The binder covers a surface of SsgA, a Streptomyces-type sporulation and cell division protein from Streptacidiphilus, where leucine- and alanine-bearing helices meet an arginine-rich loop. All structures and outcomes here are model predictions, untested by experiment.

Target sequence: MSMRISHDLIAYQVLSDRRSRAVATRLEYDDRRPHEVRVVFHTDRRDAVAWVFARDLLLDGLGAPSGCGDVRIQPSARGDGHLLSLLLTGEDGVALIELPAAEVGAFALQSLRLVPRGREPQPPDLDALTAQLLA

Starting nanobody, numbered sequentially: QVQLVESGGGLVQPGGRLRLSCAASGFTSPISVMQWYRQSPGTERELVAAIVLILSVTDYGDSVKGRFTISRDNAKTTVYLEMNSLKPEDTATYYCSALVRGEEYWGRGTQVTVSS

The two are predicted to dock like this:
Amino acid sequence: MSMRISHDLIAYQVLSDRRSRAVATRLEYDDRRPHEVRVVFHTDRRDAVAWVFARDLLLDGLGAPSGCGDVRIQPSARGDGHLLSLLLTGEDGVALIELPAAEVGAFALQSLRLVPRGREPQPPDLDALTAQLLA
Amino acid sequence: QVQLVESGGGLVQPGGRLRLSCAASGFTSPISVMQWYRQSPGTERELVAAIVLILSVTDYGDSVKGRFTISRDNAKTTVYLEMNSLKPEDTATYYCSALVRGEEYWGRGTQVTVSS
Repeated sequence: MSMRISHDLIAYQVLSDRRSRAVATRLEYDDRRPHEVRVVFHTDRRDAVAWVFARDLLLDGLGAPSGCGDVRIQPSARGDGHLLSLLLTGEDGVALIELPAAEVGAFALQSLRLVPRGREPQPPDLDALTAQLLA
Repeated sequence: QVQLVESGGGLVQPGGRLRLSCAASGFTSPISVMQWYRQSPGTERELVAAIVLILSVTDYGDSVKGRFTISRDNAKTTVYLEMNSLKPEDTATYYCSALVRGEEYWGRGTQVTVSS
């Protein structure tokens, strides 16, 4: 039986120095994929864009710049400590998203309560393996 | 040199209180998360409390929620665990951990014994 954590929040896509767009956002963590987190953005009425990246990248990003590829996370200079900056690099460009830091922090701590680091499930028996996507 | 040093453990009667401290020193990179775990002989380590240092966002294990409080000292990288309404089942060695750049560091632990 698997356990999942889901947090709904409003993120803001930064469009310019003074303009942003609210984006309905869901954070998801599933103990069947304990090393990763999933962020789902609902950019239009029915369109959803999902990004999957390492939980450790998120955890590190709560305190300092984290990531070196398509996903980078850090505390935002714009929010007086209340925002996280999420930089997403896709095929068609770069998106800068700001997330409420306290809600993301709470989600991240809840993921650690569900599956502590070093306590990820081992495969049952010798013939069962959990494949992991390395970020 | 990187160190986490727990202190404040001891013997206390049921219903009593204690305050544990975890002093972090020697870290050259920011600590993102600090946690308290506990372990009794013959059991797995149990999450007690966690804090995101820069945000002061906290979380607690179900067995201690409402009785224990995790907090931090802004002037030092020190985290506290205030334990109220202590019960015999809280008897354990309490360990502090710190998450830094994808690595997890542990202290040596401090003993808490709740007994009449």

Each candidate is compared with the template, the best design so far, which is replaced only when a candidate improves on it.

## Candidate 1

How does V52L/G102K affect complex formation with the target?

Prediction: Complex formation is strongly disfavoured. In CDR2, Val52 rests against target Leu62 and Leu109, whereas leucine keeps only Leu62. In CDR3, lysine loses Gly102's backbone hydrogen bonds to target Asp60 and Arg117. Binder Arg101 gains a bond to Arg117, but CDR1 contacts disappear, suggesting a wider disturbance.

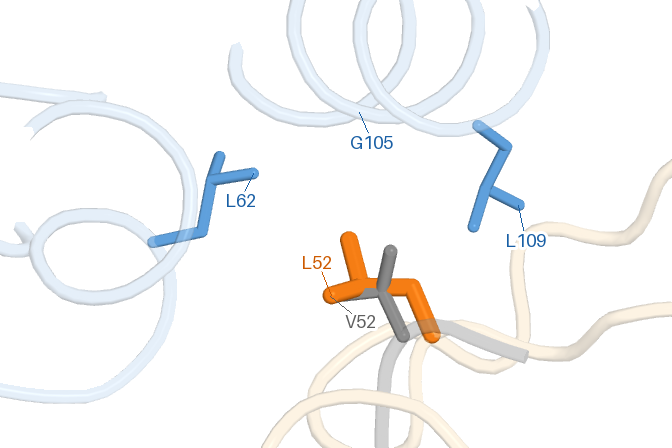
V52L beside target Leu62, Gly105 and Leu109, with the old side chain gray, the new orange and target residues blue. Dashes in these pictures mark polar contacts in a single prediction; the discussion ignores those that don't recur across predictions.

## Candidate 2

Is the nanobody a worse binder after V57A/G102N?

Prediction: Yes, it binds far worse, and cannot be placed reliably. Alanine shortens CDR2's Val57, which covers target Ala102 and Ala106. Asparagine, like lysine, may hinder the close backbone approach that Gly102 allows.

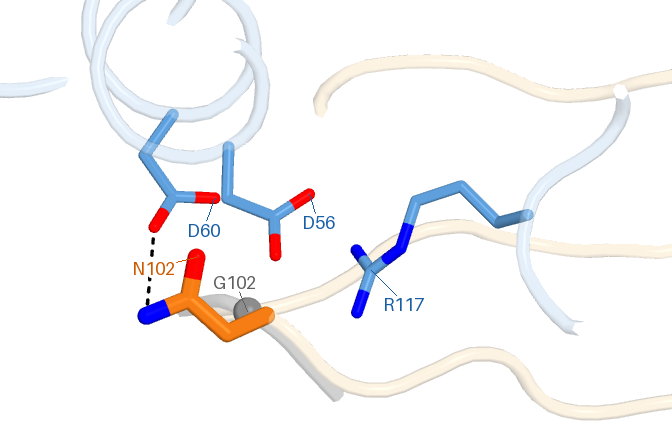
G102N near target Asp56, Asp60 and Arg117.

## Candidate 3

Is the I51Y/I54V variant worse at binding than the template?

Prediction: Yes, much worse, with no dependable binding mode. Both CDR2 isoleucines only graze the target, Ile51 at Leu109 and Ile54 around Leu62, so their contacts do not explain the loss.

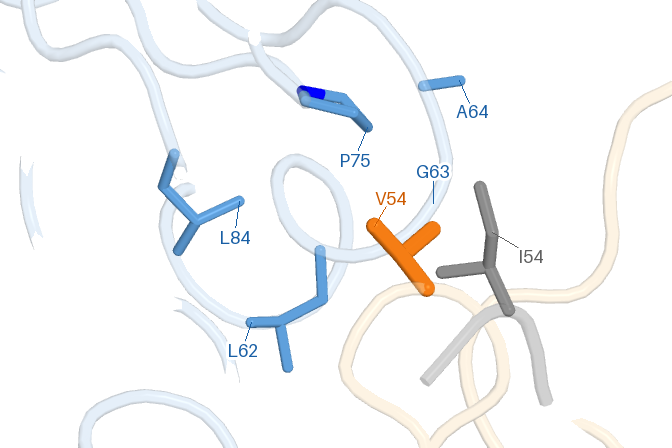
I54V laid onto the template's pose, near target Leu62, Gly63 and Pro75.

## Candidate 4

What does S32R/D59Y do to complex formation?

Prediction: It is strongly disfavoured, and the nanobody's placement becomes uncertain. Ser32 in CDR1 hydrogen-bonds to the backbone of target Leu59, where arginine may be too long. Tyrosine cannot reproduce the salt bridge from CDR2's Asp59 to target Arg113.

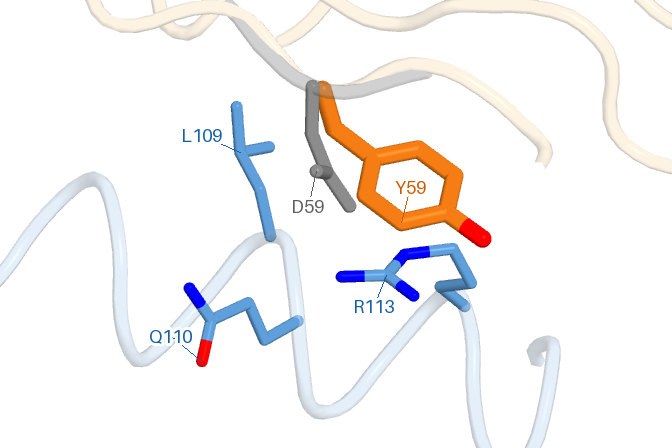
D59Y laid onto the template's pose, beside target Leu109, Gln110 and Arg113.

## Candidate 5

Does I51L/T58V make this a worse binder?

Prediction: Yes, far worse, with no convincing complex. Both original residues merely brush target Leu109. Since both Ile51 replacements accompany large losses, this residue may support CDR2's shape, though neither is tried alone.

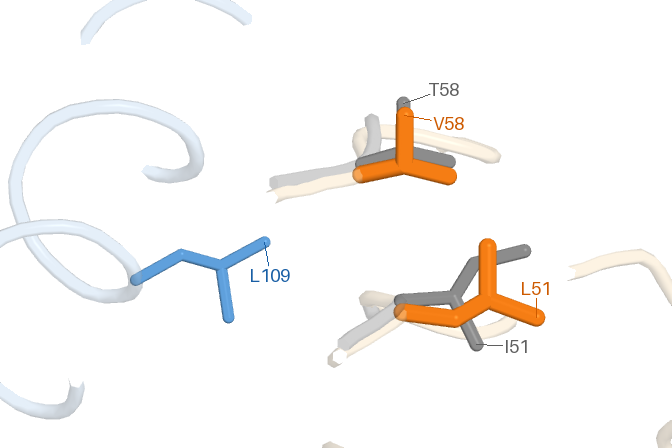
T58V and I51L near target Leu109.

## Candidate 6

Is the L55R/D59N variant worse than the template at binding?

Prediction: Yes, much worse, and its orientation is unresolved. Arginine puts a charge where CDR2's Leu55 makes nonpolar contact with target Ala101. Asparagine keeps Asp59's size but lacks the charge that pairs with target Arg113.

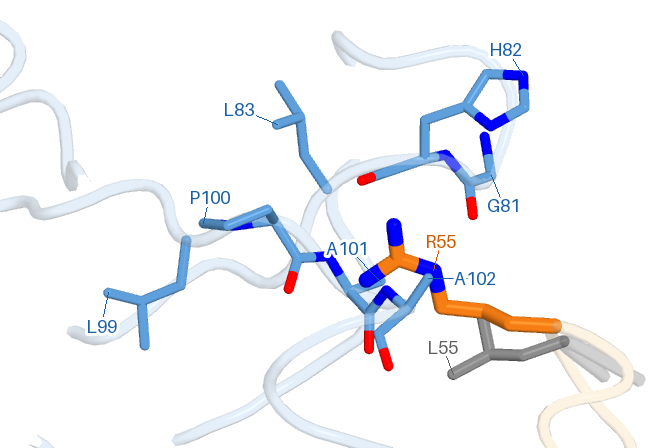
L55R laid onto the template's pose, near target His82, Ala101 and Ala102.

## Candidate 7

How does complex formation respond to S32N/D59G?

Prediction: It is strongly disfavoured, and no trustworthy arrangement emerges. Asparagine can hydrogen-bond but may fit less well than Ser32 against target Leu59. Glycine removes the side chain with which Asp59 meets target Leu109 and Arg113.

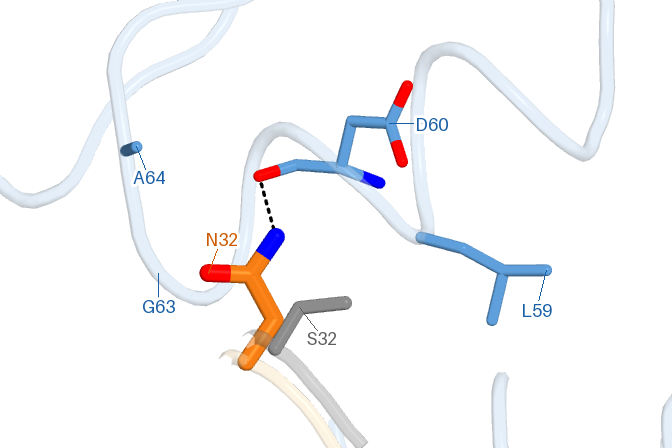
S32N near target Leu59, Asp60, Gly63 and Ala64.

## Candidate 8

Is the nanobody a worse binder after P30T/E104Q?

Prediction: No, it binds better, and becomes the template. In CDR1, Pro30's contact with target Ala64 gives way to threonine's with Gly63. In CDR3, glutamine lies against target Arg117 without Glu104's salt bridge, so that ion pair appears dispensable. Binder Leu99 also leaves target Leu59. The contacts do not explain the gain, although replacing proline might relax CDR1.

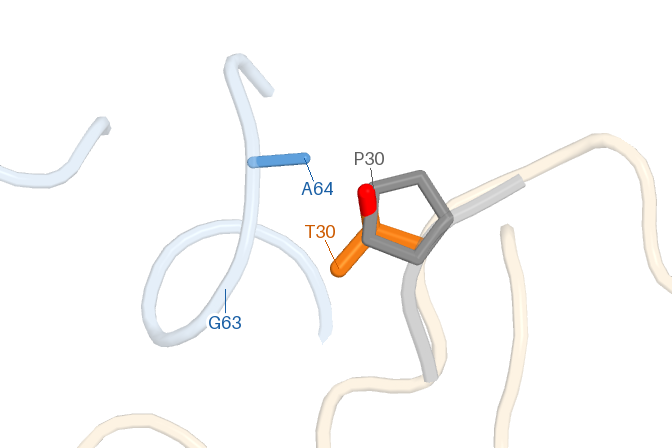
P30T beside target Gly63 and Ala64.

## Candidate 9

Is the L55R/L99D variant worse at binding than the template?

Prediction: Yes, much worse, despite new polar contacts. Arg55 trades target Ala101 for Ala102 and a hydrogen bond to His82. In CDR3, Asp99 forms a salt bridge with target Arg117 but gives up Leu99's contact with Leu112, while binder Gly102 loses its bond to Arg117. The new charges probably fail to repay the lost nonpolar contact and backbone bonding.

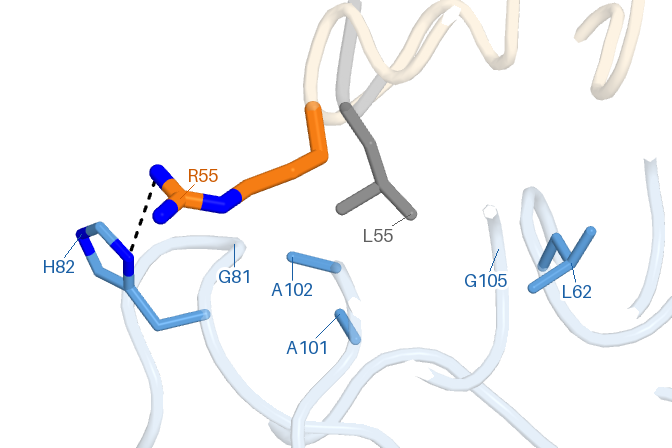
L55R near target His82, Ala101 and Ala102.

## Candidate 10

What effect does S32V/V57W have on complex formation?

Prediction: It is strongly disfavoured, leaving the docking uncertain. Valine lacks the hydroxyl that Ser32 offers target Leu59, and tryptophan may crowd target Ala102 and Ala106. With alanine also faring poorly, position 57 seems to need an intermediate size, though partner changes could be responsible.

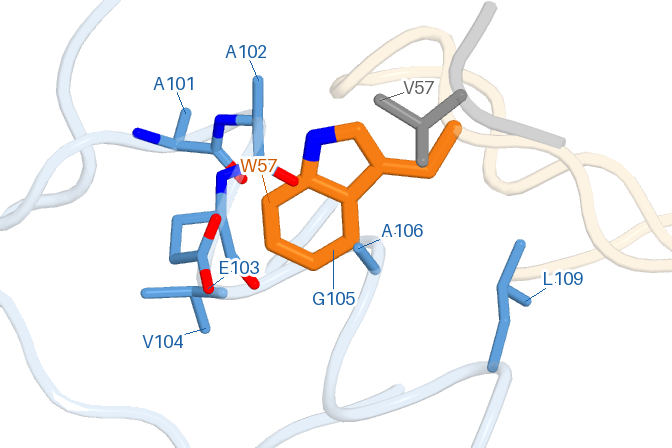
V57W laid onto the template's pose, near target Ala102, Gly105 and Ala106.

## Candidate 11

Does L53V/R101Q leave the nanobody a worse binder?

Prediction: No, it binds better, and both changes enter the template. Neither leucine nor valine at CDR2 position 53 touches the target consistently. In CDR3, Gln101 keeps Arg101's backbone hydrogen bond to target Asp60, which evidently needs no positive charge. These unchanged contacts leave the improvement unexplained.

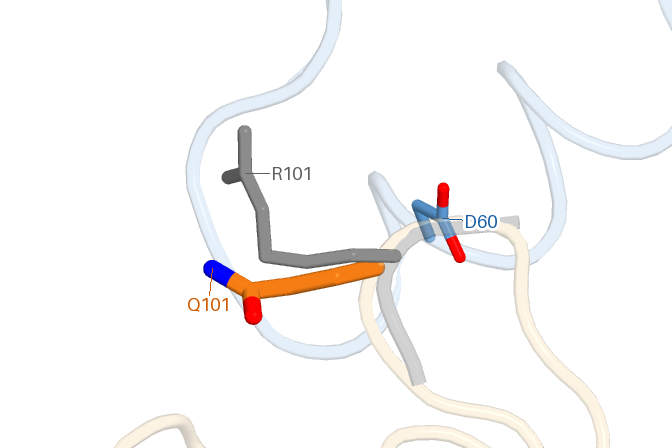
R101Q beside target Asp60.

## Candidate 12

Is the V52A/D59R variant worse at binding than the template?

Prediction: Yes, much worse, with no credible placement. Alanine is probably too short to span target Leu62, Gly105 and Leu109 as Val52 does. Arginine replaces Asp59's attraction to target Arg113 with likely repulsion.

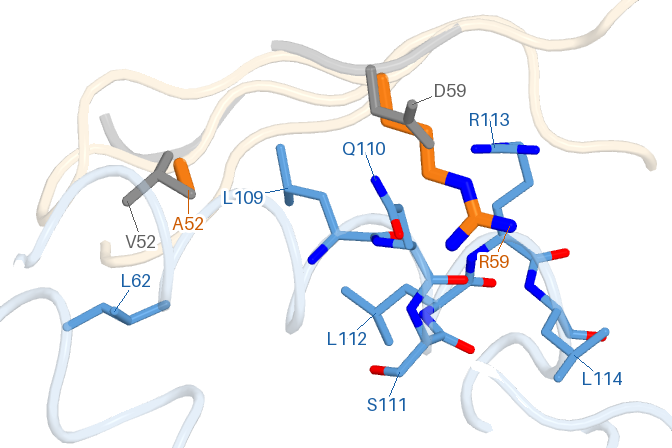
D59R and V52A laid onto the template's pose, near target Leu62, Leu109 and Arg113.

## Candidate 13

How does A50M/I54F influence complex formation?

Prediction: It is essentially unaffected, so the template stays. In CDR2, methionine extends Ala50's contact with target Leu109 to Leu112 and Arg113, while Phe54, like isoleucine, only skims the surface. Binder Asp62 pairs with Arg113, but binder Tyr37 and Gln104 lose their hold on target Pro116 and Arg117. Gains and losses may cancel.

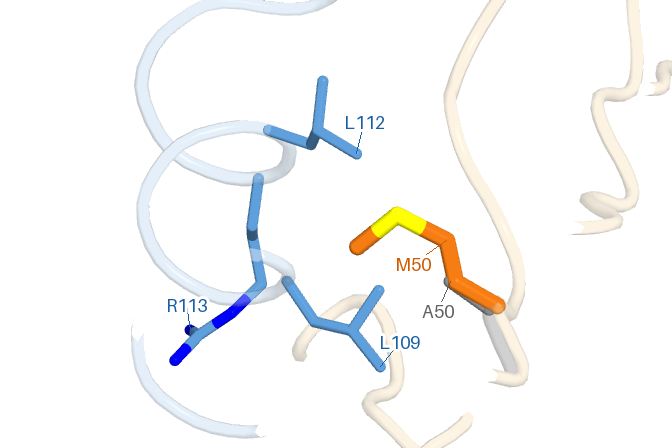
A50M beside target Leu109, Leu112 and Arg113.

## Candidate 14

Is the nanobody a worse binder after I54R/V100A?

Prediction: No, it binds better, and becomes the template. Where Ile54 makes glancing contact, arginine lies along target Pro75 and hydrogen-bonds to the backbone of Leu62 and Gly81. Its long side chain ends in donors suited to exposed carbonyls, which isoleucine, valine and phenylalanine cannot offer. CDR3 position 100 still only grazes target Asp60, so Arg54 is the likelier contributor, though it is not isolated. Elsewhere, binder Thr30 gains target Ala64 and binder Leu99 loses Leu112.

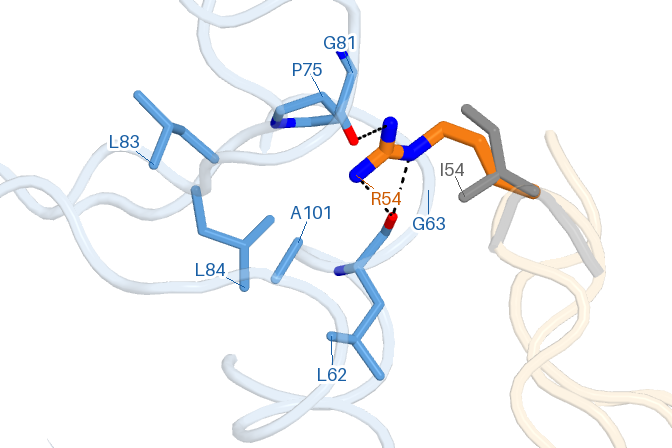
I54R near target Leu62, Pro75 and Gly81.

## Candidate 15

Is the S56G/E103R variant worse at binding than the template?

Prediction: No, it is about equivalent, and the template stays. CDR2 position 56 has no lasting target contact with either residue. CDR3 position 103 only brushes target Arg117 before and after, which may be why reversing its charge matters little.

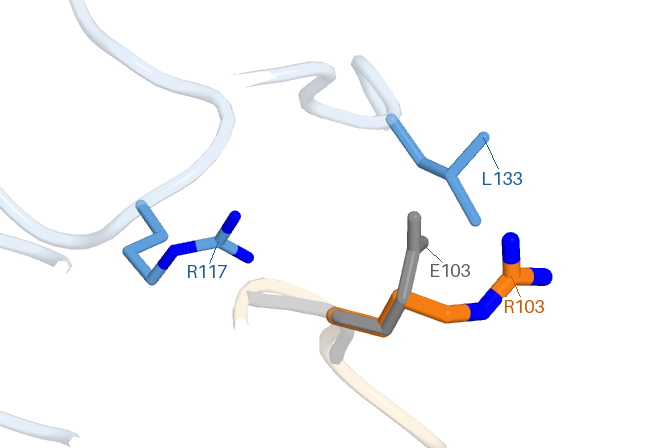
E103R near target Arg117 and Leu133.

## What this target wants

The best design is candidate 14, carrying P30T/L53V/I54R/V100A/R101Q/E104Q. It forms a confidently modelled interface and is predicted to bind far better than the starting nanobody.

Final sequence: QVQLVESGGGLVQPGGRLRLSCAASGFTSTISVMQWYRQSPGTERELVAAIVVRLSVTDYGDSVKGRFTISRDNAKTTVYLEMNSLKPEDTATYYCSALAQGEQYWGRGTQVTVSS

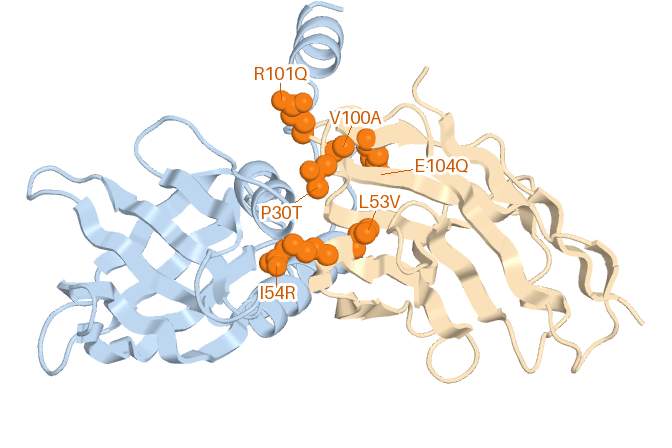
The final complex, with the target pale blue, the binder pale orange and side chains that differ from the start as orange spheres.

Because changes come in pairs, each positional preference is an inference. The predictions favour a close nonpolar fit over target Leu62 and the helix from Ala101 to Leu109, supplied by binder Val33, Ala50, Val52, Leu55 and Val57. Binder Leu99 adds a nonpolar contact with target Arg117.

Around this core, they favour a small hydroxyl at binder position 32 for target Leu59, an aspartate at 59 for Arg113, and a long hydrogen-bond donor at 54 for the backbone of Leu62 and Gly81. Glycine at binder position 102 suits backbone bonding to target Asp60 and Arg117, while neutral glutamines serve at 101 and 104 and threonine at 30.

They argue against resizing the binder's Val52 or Val57, charging Leu55 or Leu99, and replacing Ser32, Ile51, Asp59 or Gly102. An added salt bridge is no guarantee of better predicted binding, particularly when it costs a nonpolar contact or a backbone hydrogen bond.